Student: The target is the flagellar basal body rod protein FlgB from a Planctomycetaceae bacterium: MLTIHPQLGSLLRAANYSSLRHQVLSRNLANVNTPNYQREDVEMAEPSPASSAGPQDLSTSGLRIVKVDSPSMRSDGNNVDIDAEIGAIQQNAMAYQTVTQLMSSHLDSMRRAIRGS

The starting minibinder is: MEKKKEKDEKKEILKEILEILKQVLKNLKAIRYLQLALAKFEANEDDDSPHSPDDKKPKMNPQEKMGEDFDKNLEEFEEIAKEFEELAKKEE

Predicted starting complex, target first:
């Protein structure tokens, strides 16, 4: 039986980052008409040893949703920029695609190994 | 009882893999859905959407390429998920 920890675990963490970020960026876009809305983003803290875990609010450990404190040019105080948000969504989708492509290859190998037992 | 341990370990690993696959598929579909929605509005030059940038095509054809890559990736994950579901059923 293959272990699923070493390589798949790392890929899963990266996938969870992009997945959470997708949800957060989508929420920003959905709130483009909400007065005084402060856009959020996701920080990956896993590479930093001092803050590797932080608060374990999520089972994904090392991921944090943060409010972005950028000034608003809008009269309603909302700091979401639609064009910037769409760009970030696309960039994040590219990252997710790359990670899941690697996961797909790894999972396929595990499927074949399990099938043989 | 010791023999039951080994069967339970295999069953637990398959369950964990299935949870991973379910989560990845859900996320791929969510990302793909938003990509399709954004691409549809960007391709619509008829000015019938309030969020359409009516003075220019939304500068993005990378969405089309990314959507194609996502579709292939989604299909692959669905196939893998089916295979693991079959394997999990065999453990029952």
């Amino acid at each position: 039986m293959l272990t699923i920890h070493p390589q798949l675990g790392s890929l899963l963490r990266a996938a969870n980052y992009s997945s959470l970020r997708h949800q957060v960026l989508s929420r920003n876009l959905a709130n483009v008409n909400t007065p005084n809305y402060q856009r959020e983003d996701v920080e990956m803290a896993e590479p930093s040893p001092a803050s590797s875990a932080g608060p374990q609010d999520l089972s994904t450990s090392g991921l944090r949703i943060v409010k972005v404190d950028s000034p608003s040019m809008r009269s309603d105080g909302n700091n979401v920029d639609i064009d910037a948000e769409i760009g970030a969504i696309q960039q994040n989708a590219m990252a997710y695609q790359t990670v899941t492509q690697l996961m797909s290859s790894h999972l396929d190998s595990m499927r074949r190994a399990i099938r043989g037992s | 009882m010791e023999k039951k341990k080994e069967k339970d370990e295999k069953k637990e690993i398959l369950k964990e893999i299935l949870e991973i696959l379910k989560q990845v598929l859900k996320n791929l579909k969510a990302i793909r859905y938003l990509q399709l929605a954004l691409a549809k509005f960007e391709a619509n030059e008829d000015d019938d959407s309030p969020h359409s940038p009516d003075d220019k095509k939304p500068k993005m054809n990378p969405q089309e390429k990314m959507g194609e890559d996502f579709d292939k990736n989604l299909e692959e994950f669905e196939e893998i998920a089916k295979e693991f579901e079959e394997l999990a059923k065999k453990e029952e």

Tutor: Every structure and outcome here is computed, and none reflects a measured affinity.

Student: What do the binder substitutions L28P and F70W do?

Tutor: Predicted affinity falls sharply, so the starting design remains the incumbent. L28 in helix 1 lay against the target's Y96, and F70 in helix 2 against its A93 and Q97. The variant has no reliable placement. Proline may disrupt the helix, or tryptophan may crowd the interface.

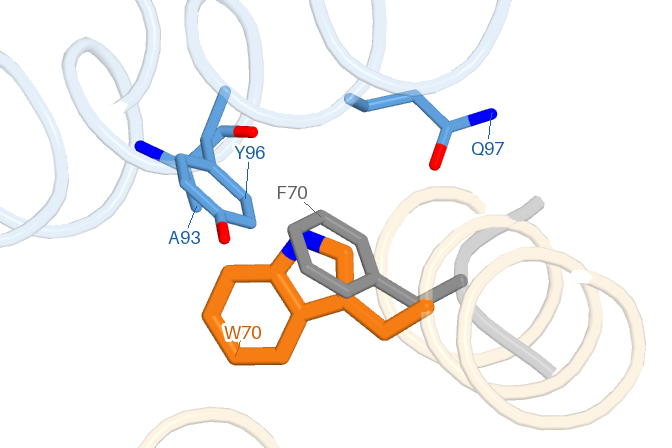
F70W, overlaid on the earlier pose near A93, Y96 and Q97, with the old side chain gray, the new orange and target residues blue. Dashes in these pictures mark polar contacts in a single prediction; the text follows the consensus of the predictions, so the two can differ.

Student: What about V24F?

Tutor: It underperforms in silico and is dropped. V24, in helix 1, touched the target's T100 and M103 and made a backbone hydrogen bond with its Y96. The new pose is uncertain, but a ring may be too bulky here.

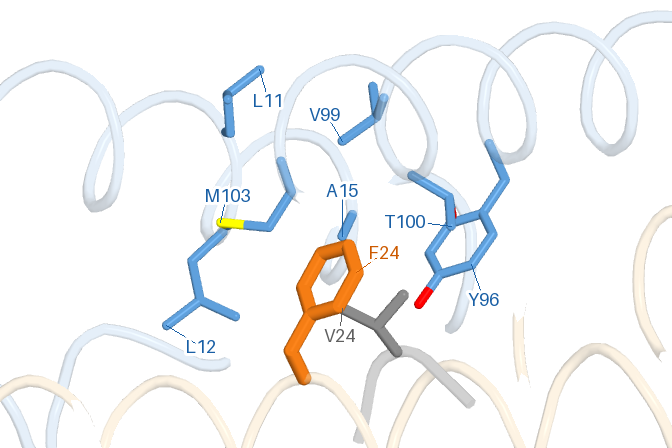
V24F near the target's Y96, T100 and M103.

Student: And I31M?

Tutor: Predicted affinity rises, making this the incumbent. This helix 1 position keeps the target's H22 and Y96 while trading A93 for S19, and the binder's N27 gains a hydrogen bond to the target's N16. Some contacts disappear elsewhere, but flexible, unbranched methionine may fit this spot better.

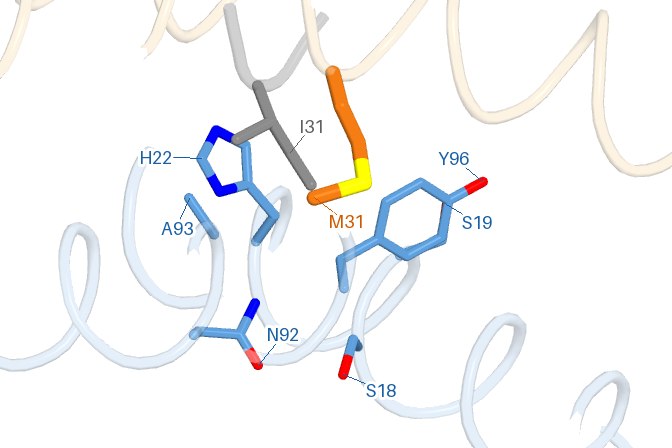
I31M beside the target's S19, H22, A93 and Y96.

Student: How do P62L and E83W fare in helix 2?

Tutor: The pair gives a poorer predicted binder and is set aside. Position 62 had little contact to lose. Tryptophan spreads across the target's R111, I114 and R115 but forfeits the glutamate's salt bridge with R111. That charge pair may matter more than added surface, though helix 1 also loses contacts.

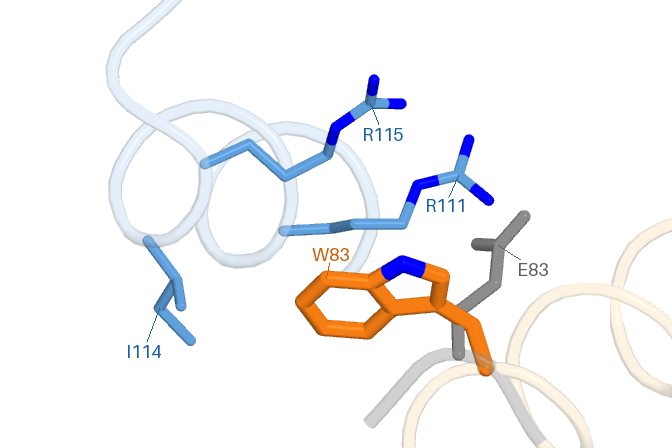
E83W with the target's R111, I114 and R115.

Student: What happens with N27Q and L34D in helix 1?

Tutor: This variant outperforms the incumbent in silico and replaces it. Asparagine hydrogen-bonded to the target's N16 and S19; the longer glutamine bonds to N16 and Y96, linking two target helices. Aspartate keeps the leucine's contact with the target's H22 but loses Q23. The glutamine's reach may help, although neither substitution is isolated.

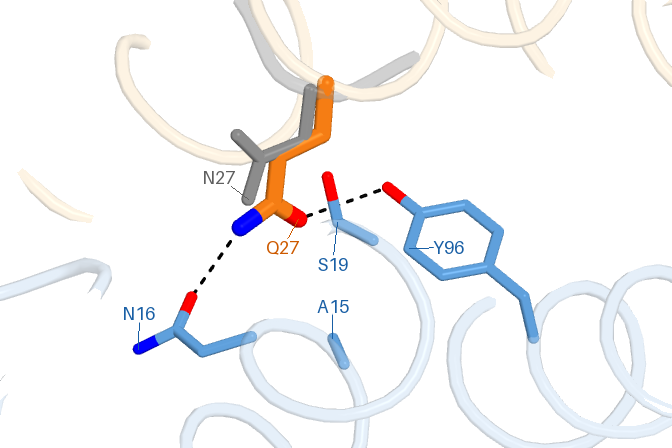
N27Q among the target's N16, S19 and Y96.

Student: What comes of Y33E, Q35T and E42L, on the same helix?

Tutor: They make a better predicted binder, and all three carry forward. Position 33 has no lasting target contact either way. T35 hydrogen-bonds to the target's H22, which glutamine only grazed. L42 adds the target's L29 to an existing I86 contact, and a nonpolar side chain plausibly suits those neighbours better than a charge. The credit belongs to the group.

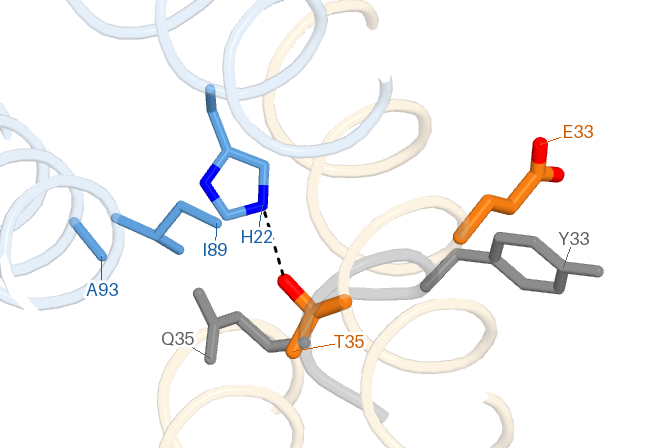
Q35T and Y33E, shown with the target's H22, I89 and A93.

Student: And M66F with F77M, in helix 2?

Tutor: Predicted affinity drops steeply, and the incumbent stays. M66 rested on the target's I89, Q90 and A93; phenylalanine keeps only Q90 of these and adds M94. M77 adds the target's M103 and L107 to T100 and S104, yet the design fares worse. The binder's T35 also loses its hydrogen bond, so the rigid ring at 66 may disturb the fit.

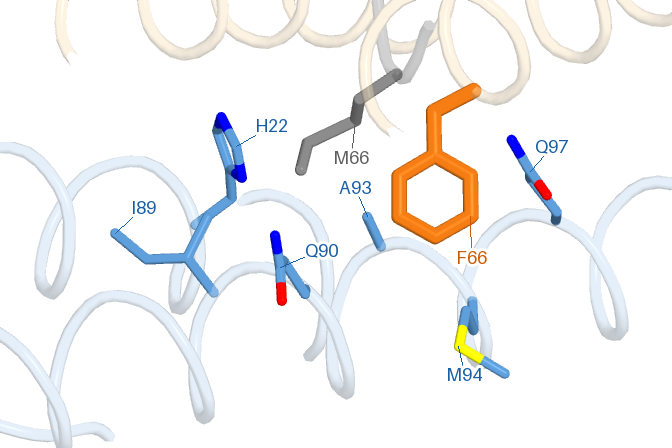
M66F near the target's I89, Q90, A93 and M94.

Student: What do E16V and Q63E change?

Tutor: Predicted affinity holds about level, so neither is kept. Position 16 in helix 1 lets go of the target's I4, while position 63 in helix 2 only skims its I86 before and after. These contacts seem peripheral.

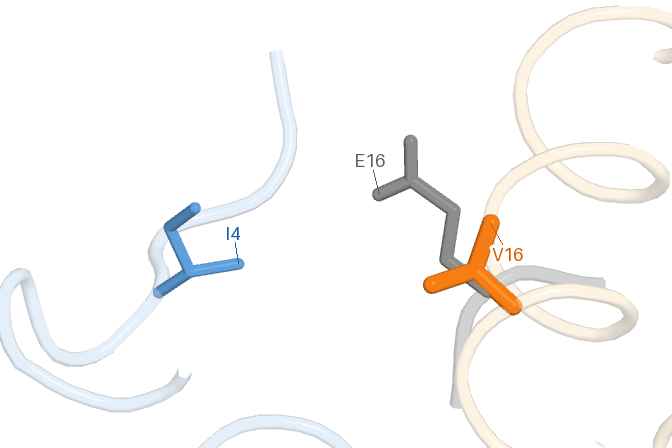
E16V with the target's I4.

Student: How does Q27Y do?

Tutor: It is a poorer predicted binder, so Q27 stays. Tyrosine still hydrogen-bonds to the target's N16 but loses Y96 altogether, and the binder's N73 loses its bond to the target's T100. A slim amide appears to bridge this site better than a ring.

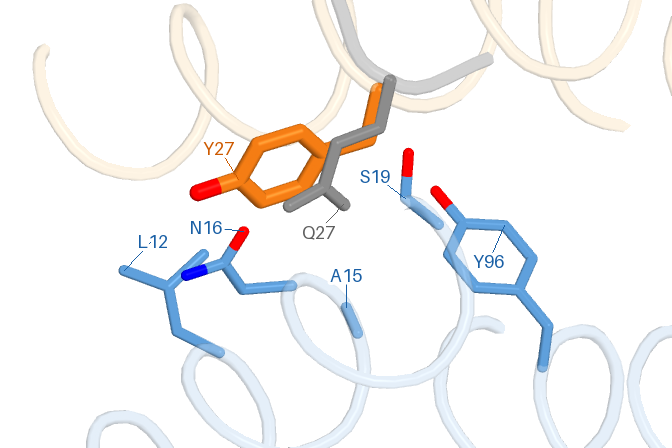
Q27Y beside the target's N16, S19 and Y96.

Student: And I80F, in helix 2?

Tutor: It performs much like the incumbent in silico and is not adopted. The ring retains the target's S104 and L107 and reaches D108, while other contacts reshuffle. Extra bulk seems tolerated but unrewarded.

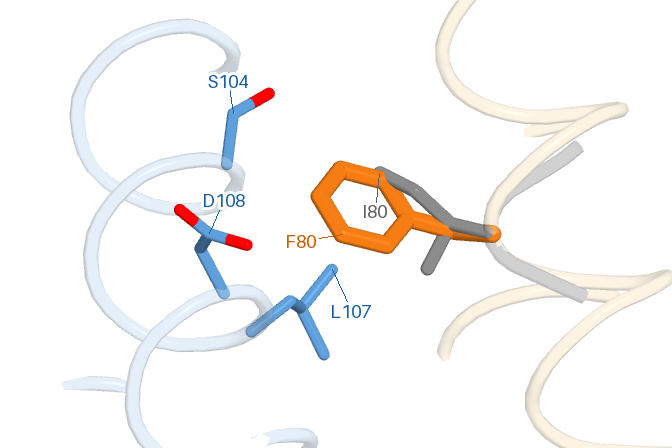
I80F with the target's S104, L107 and D108.

Student: What does M31S do?

Tutor: Predicted affinity falls a long way, so methionine remains. Its packing against the target's S19, H22 and Y96 gives way to a backbone hydrogen bond with H22. Serine is probably too small to fill the space that isoleucine, and better still methionine, can occupy.

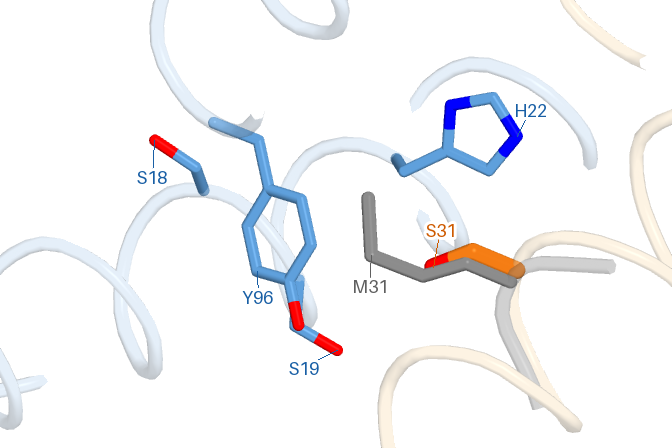
M31S near the target's S19, H22 and Y96.

Student: What about V24T with F70H?

Tutor: The pair underperforms heavily in silico and is discarded. Threonine touches the target's M103 as valine did, while histidine keeps its Y96 but loses A93. The binder's T35 loses its hydrogen bond too. Both substitutions add polarity at largely nonpolar contacts, a plausible cost that cannot be assigned to either alone.

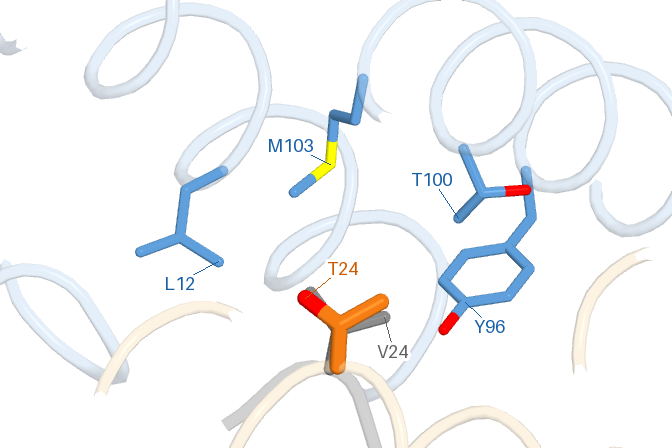
V24T with the target's Y96, T100 and M103.

Student: And L38N with N73R?

Tutor: Predicted affinity rises, giving a new incumbent. In helix 1, N38 keeps the target's L29, gives up I89 and hydrogen-bonds to S26. In helix 2, R73 retains the asparagine's bond to the target's T100, adds bonds to Q97, including its backbone, and lies against Q101. Both seem to match polar patches, and either could drive the gain.

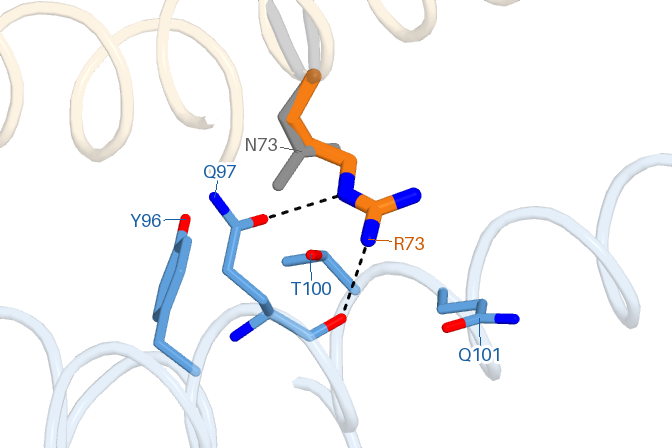
N73R among the target's Q97, T100 and Q101.

Student: How do I20T and K90E compare?

Tutor: Predicted affinity barely moves, and the incumbent stands. In helix 1, the smaller threonine keeps the target's L12 but loses L8, apparently at little cost. Position 90, near the end of helix 2, stays out of regular contact.

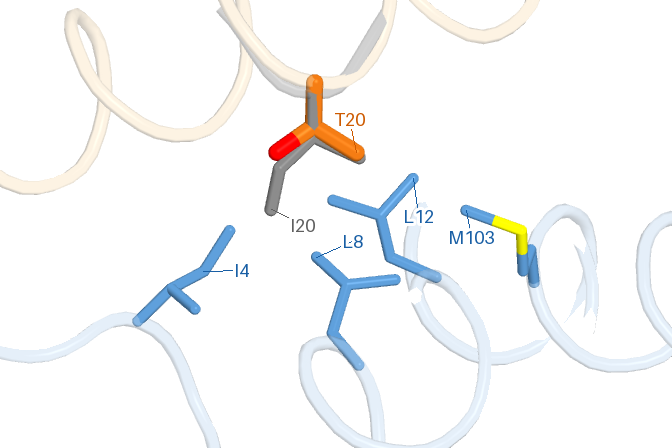
I20T near the target's L8 and L12.

Student: What if I20T comes with F84W?

Tutor: That is a comparable predicted binder, and it is not kept. T20 again loses the target's L8. In helix 2, tryptophan adds the target's M110 and I114 to L107 and R111, but the binder's L14 loses I114 and its K90 sits near the like-charged target R115. Gains and losses may cancel.

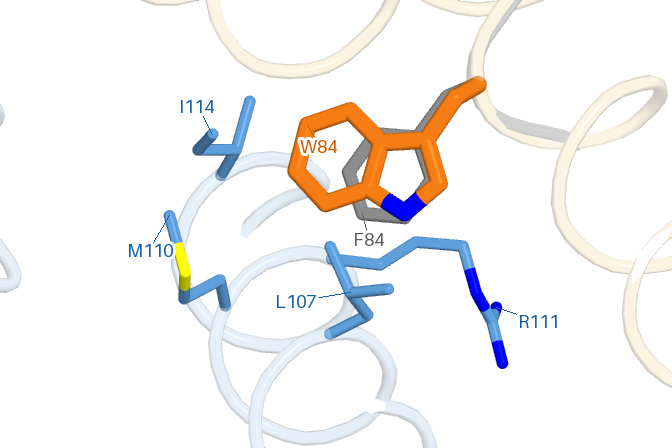
F84W with the target's L107, M110, R111 and I114.

Student: And I13T, K59F and E76Q?

Tutor: Predicted affinity is essentially unchanged, so none carries forward. Position 13 in helix 1 only brushes the target either way, and loop position 59 has no consistent contact. In helix 2, Q76 preserves the hydrogen bond to the target's S104, suggesting that bond needs no charge.

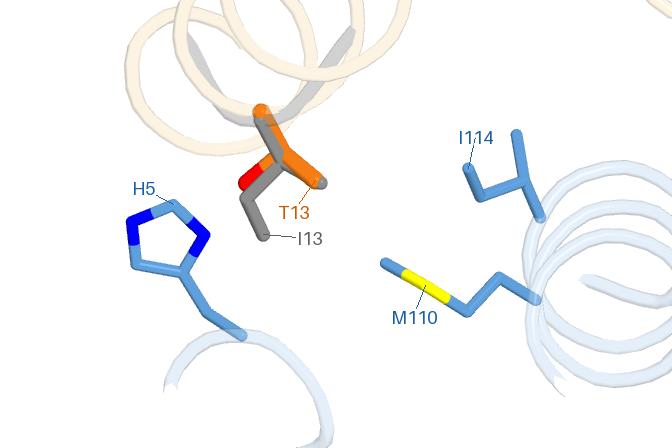
I13T near the target's H5, M110 and I114.

Student: Which design comes out best?

Tutor: The one carrying N27Q, I31M, Y33E, L34D, Q35T, L38N, E42L and N73R. It is a far better predicted binder than the start, with a confidently modelled interface. Its sequence is: MEKKKEKDEKKEILKEILEILKQVLKQLKAMREDTLANAKFLANEDDDSPHSPDDKKPKMNPQEKMGEDFDKRLEEFEEIAKEFEELAKKEE

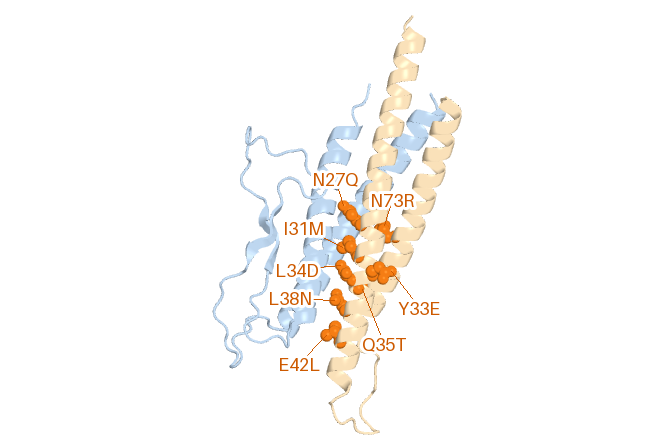
The final complex, with the target pale blue, the binder pale orange and side chains that differ from the start as orange spheres.

Student: So what does this target want from a binder?

Tutor: The predictions favor a nonpolar core with well-placed hydrogen bonds around it. The clearest preferences are methionine at binder position 31, against the target's S19, H22 and Y96; glutamine over tyrosine at 27, bridging its N16 and Y96; and valine over phenylalanine at 24, by its M103.

Evidence from combined substitutions is less certain. It favors keeping the binder's L28, M66, F70 and F77 along the target helix running from I89 to S104, with L42 on the target's L29 and I86. It also favors polar partners: the binder's T35 for H22, N38 for S26, R73 for Q97 and T100, and E83 for R111.

The predictions argue against shrinking position 31 to serine or putting rings at 24 or 27 and, more tentatively, against proline in helix 1 or added polarity at 24 and 70. Larger rings at 80 and 84 touch more of the target without any predicted gain.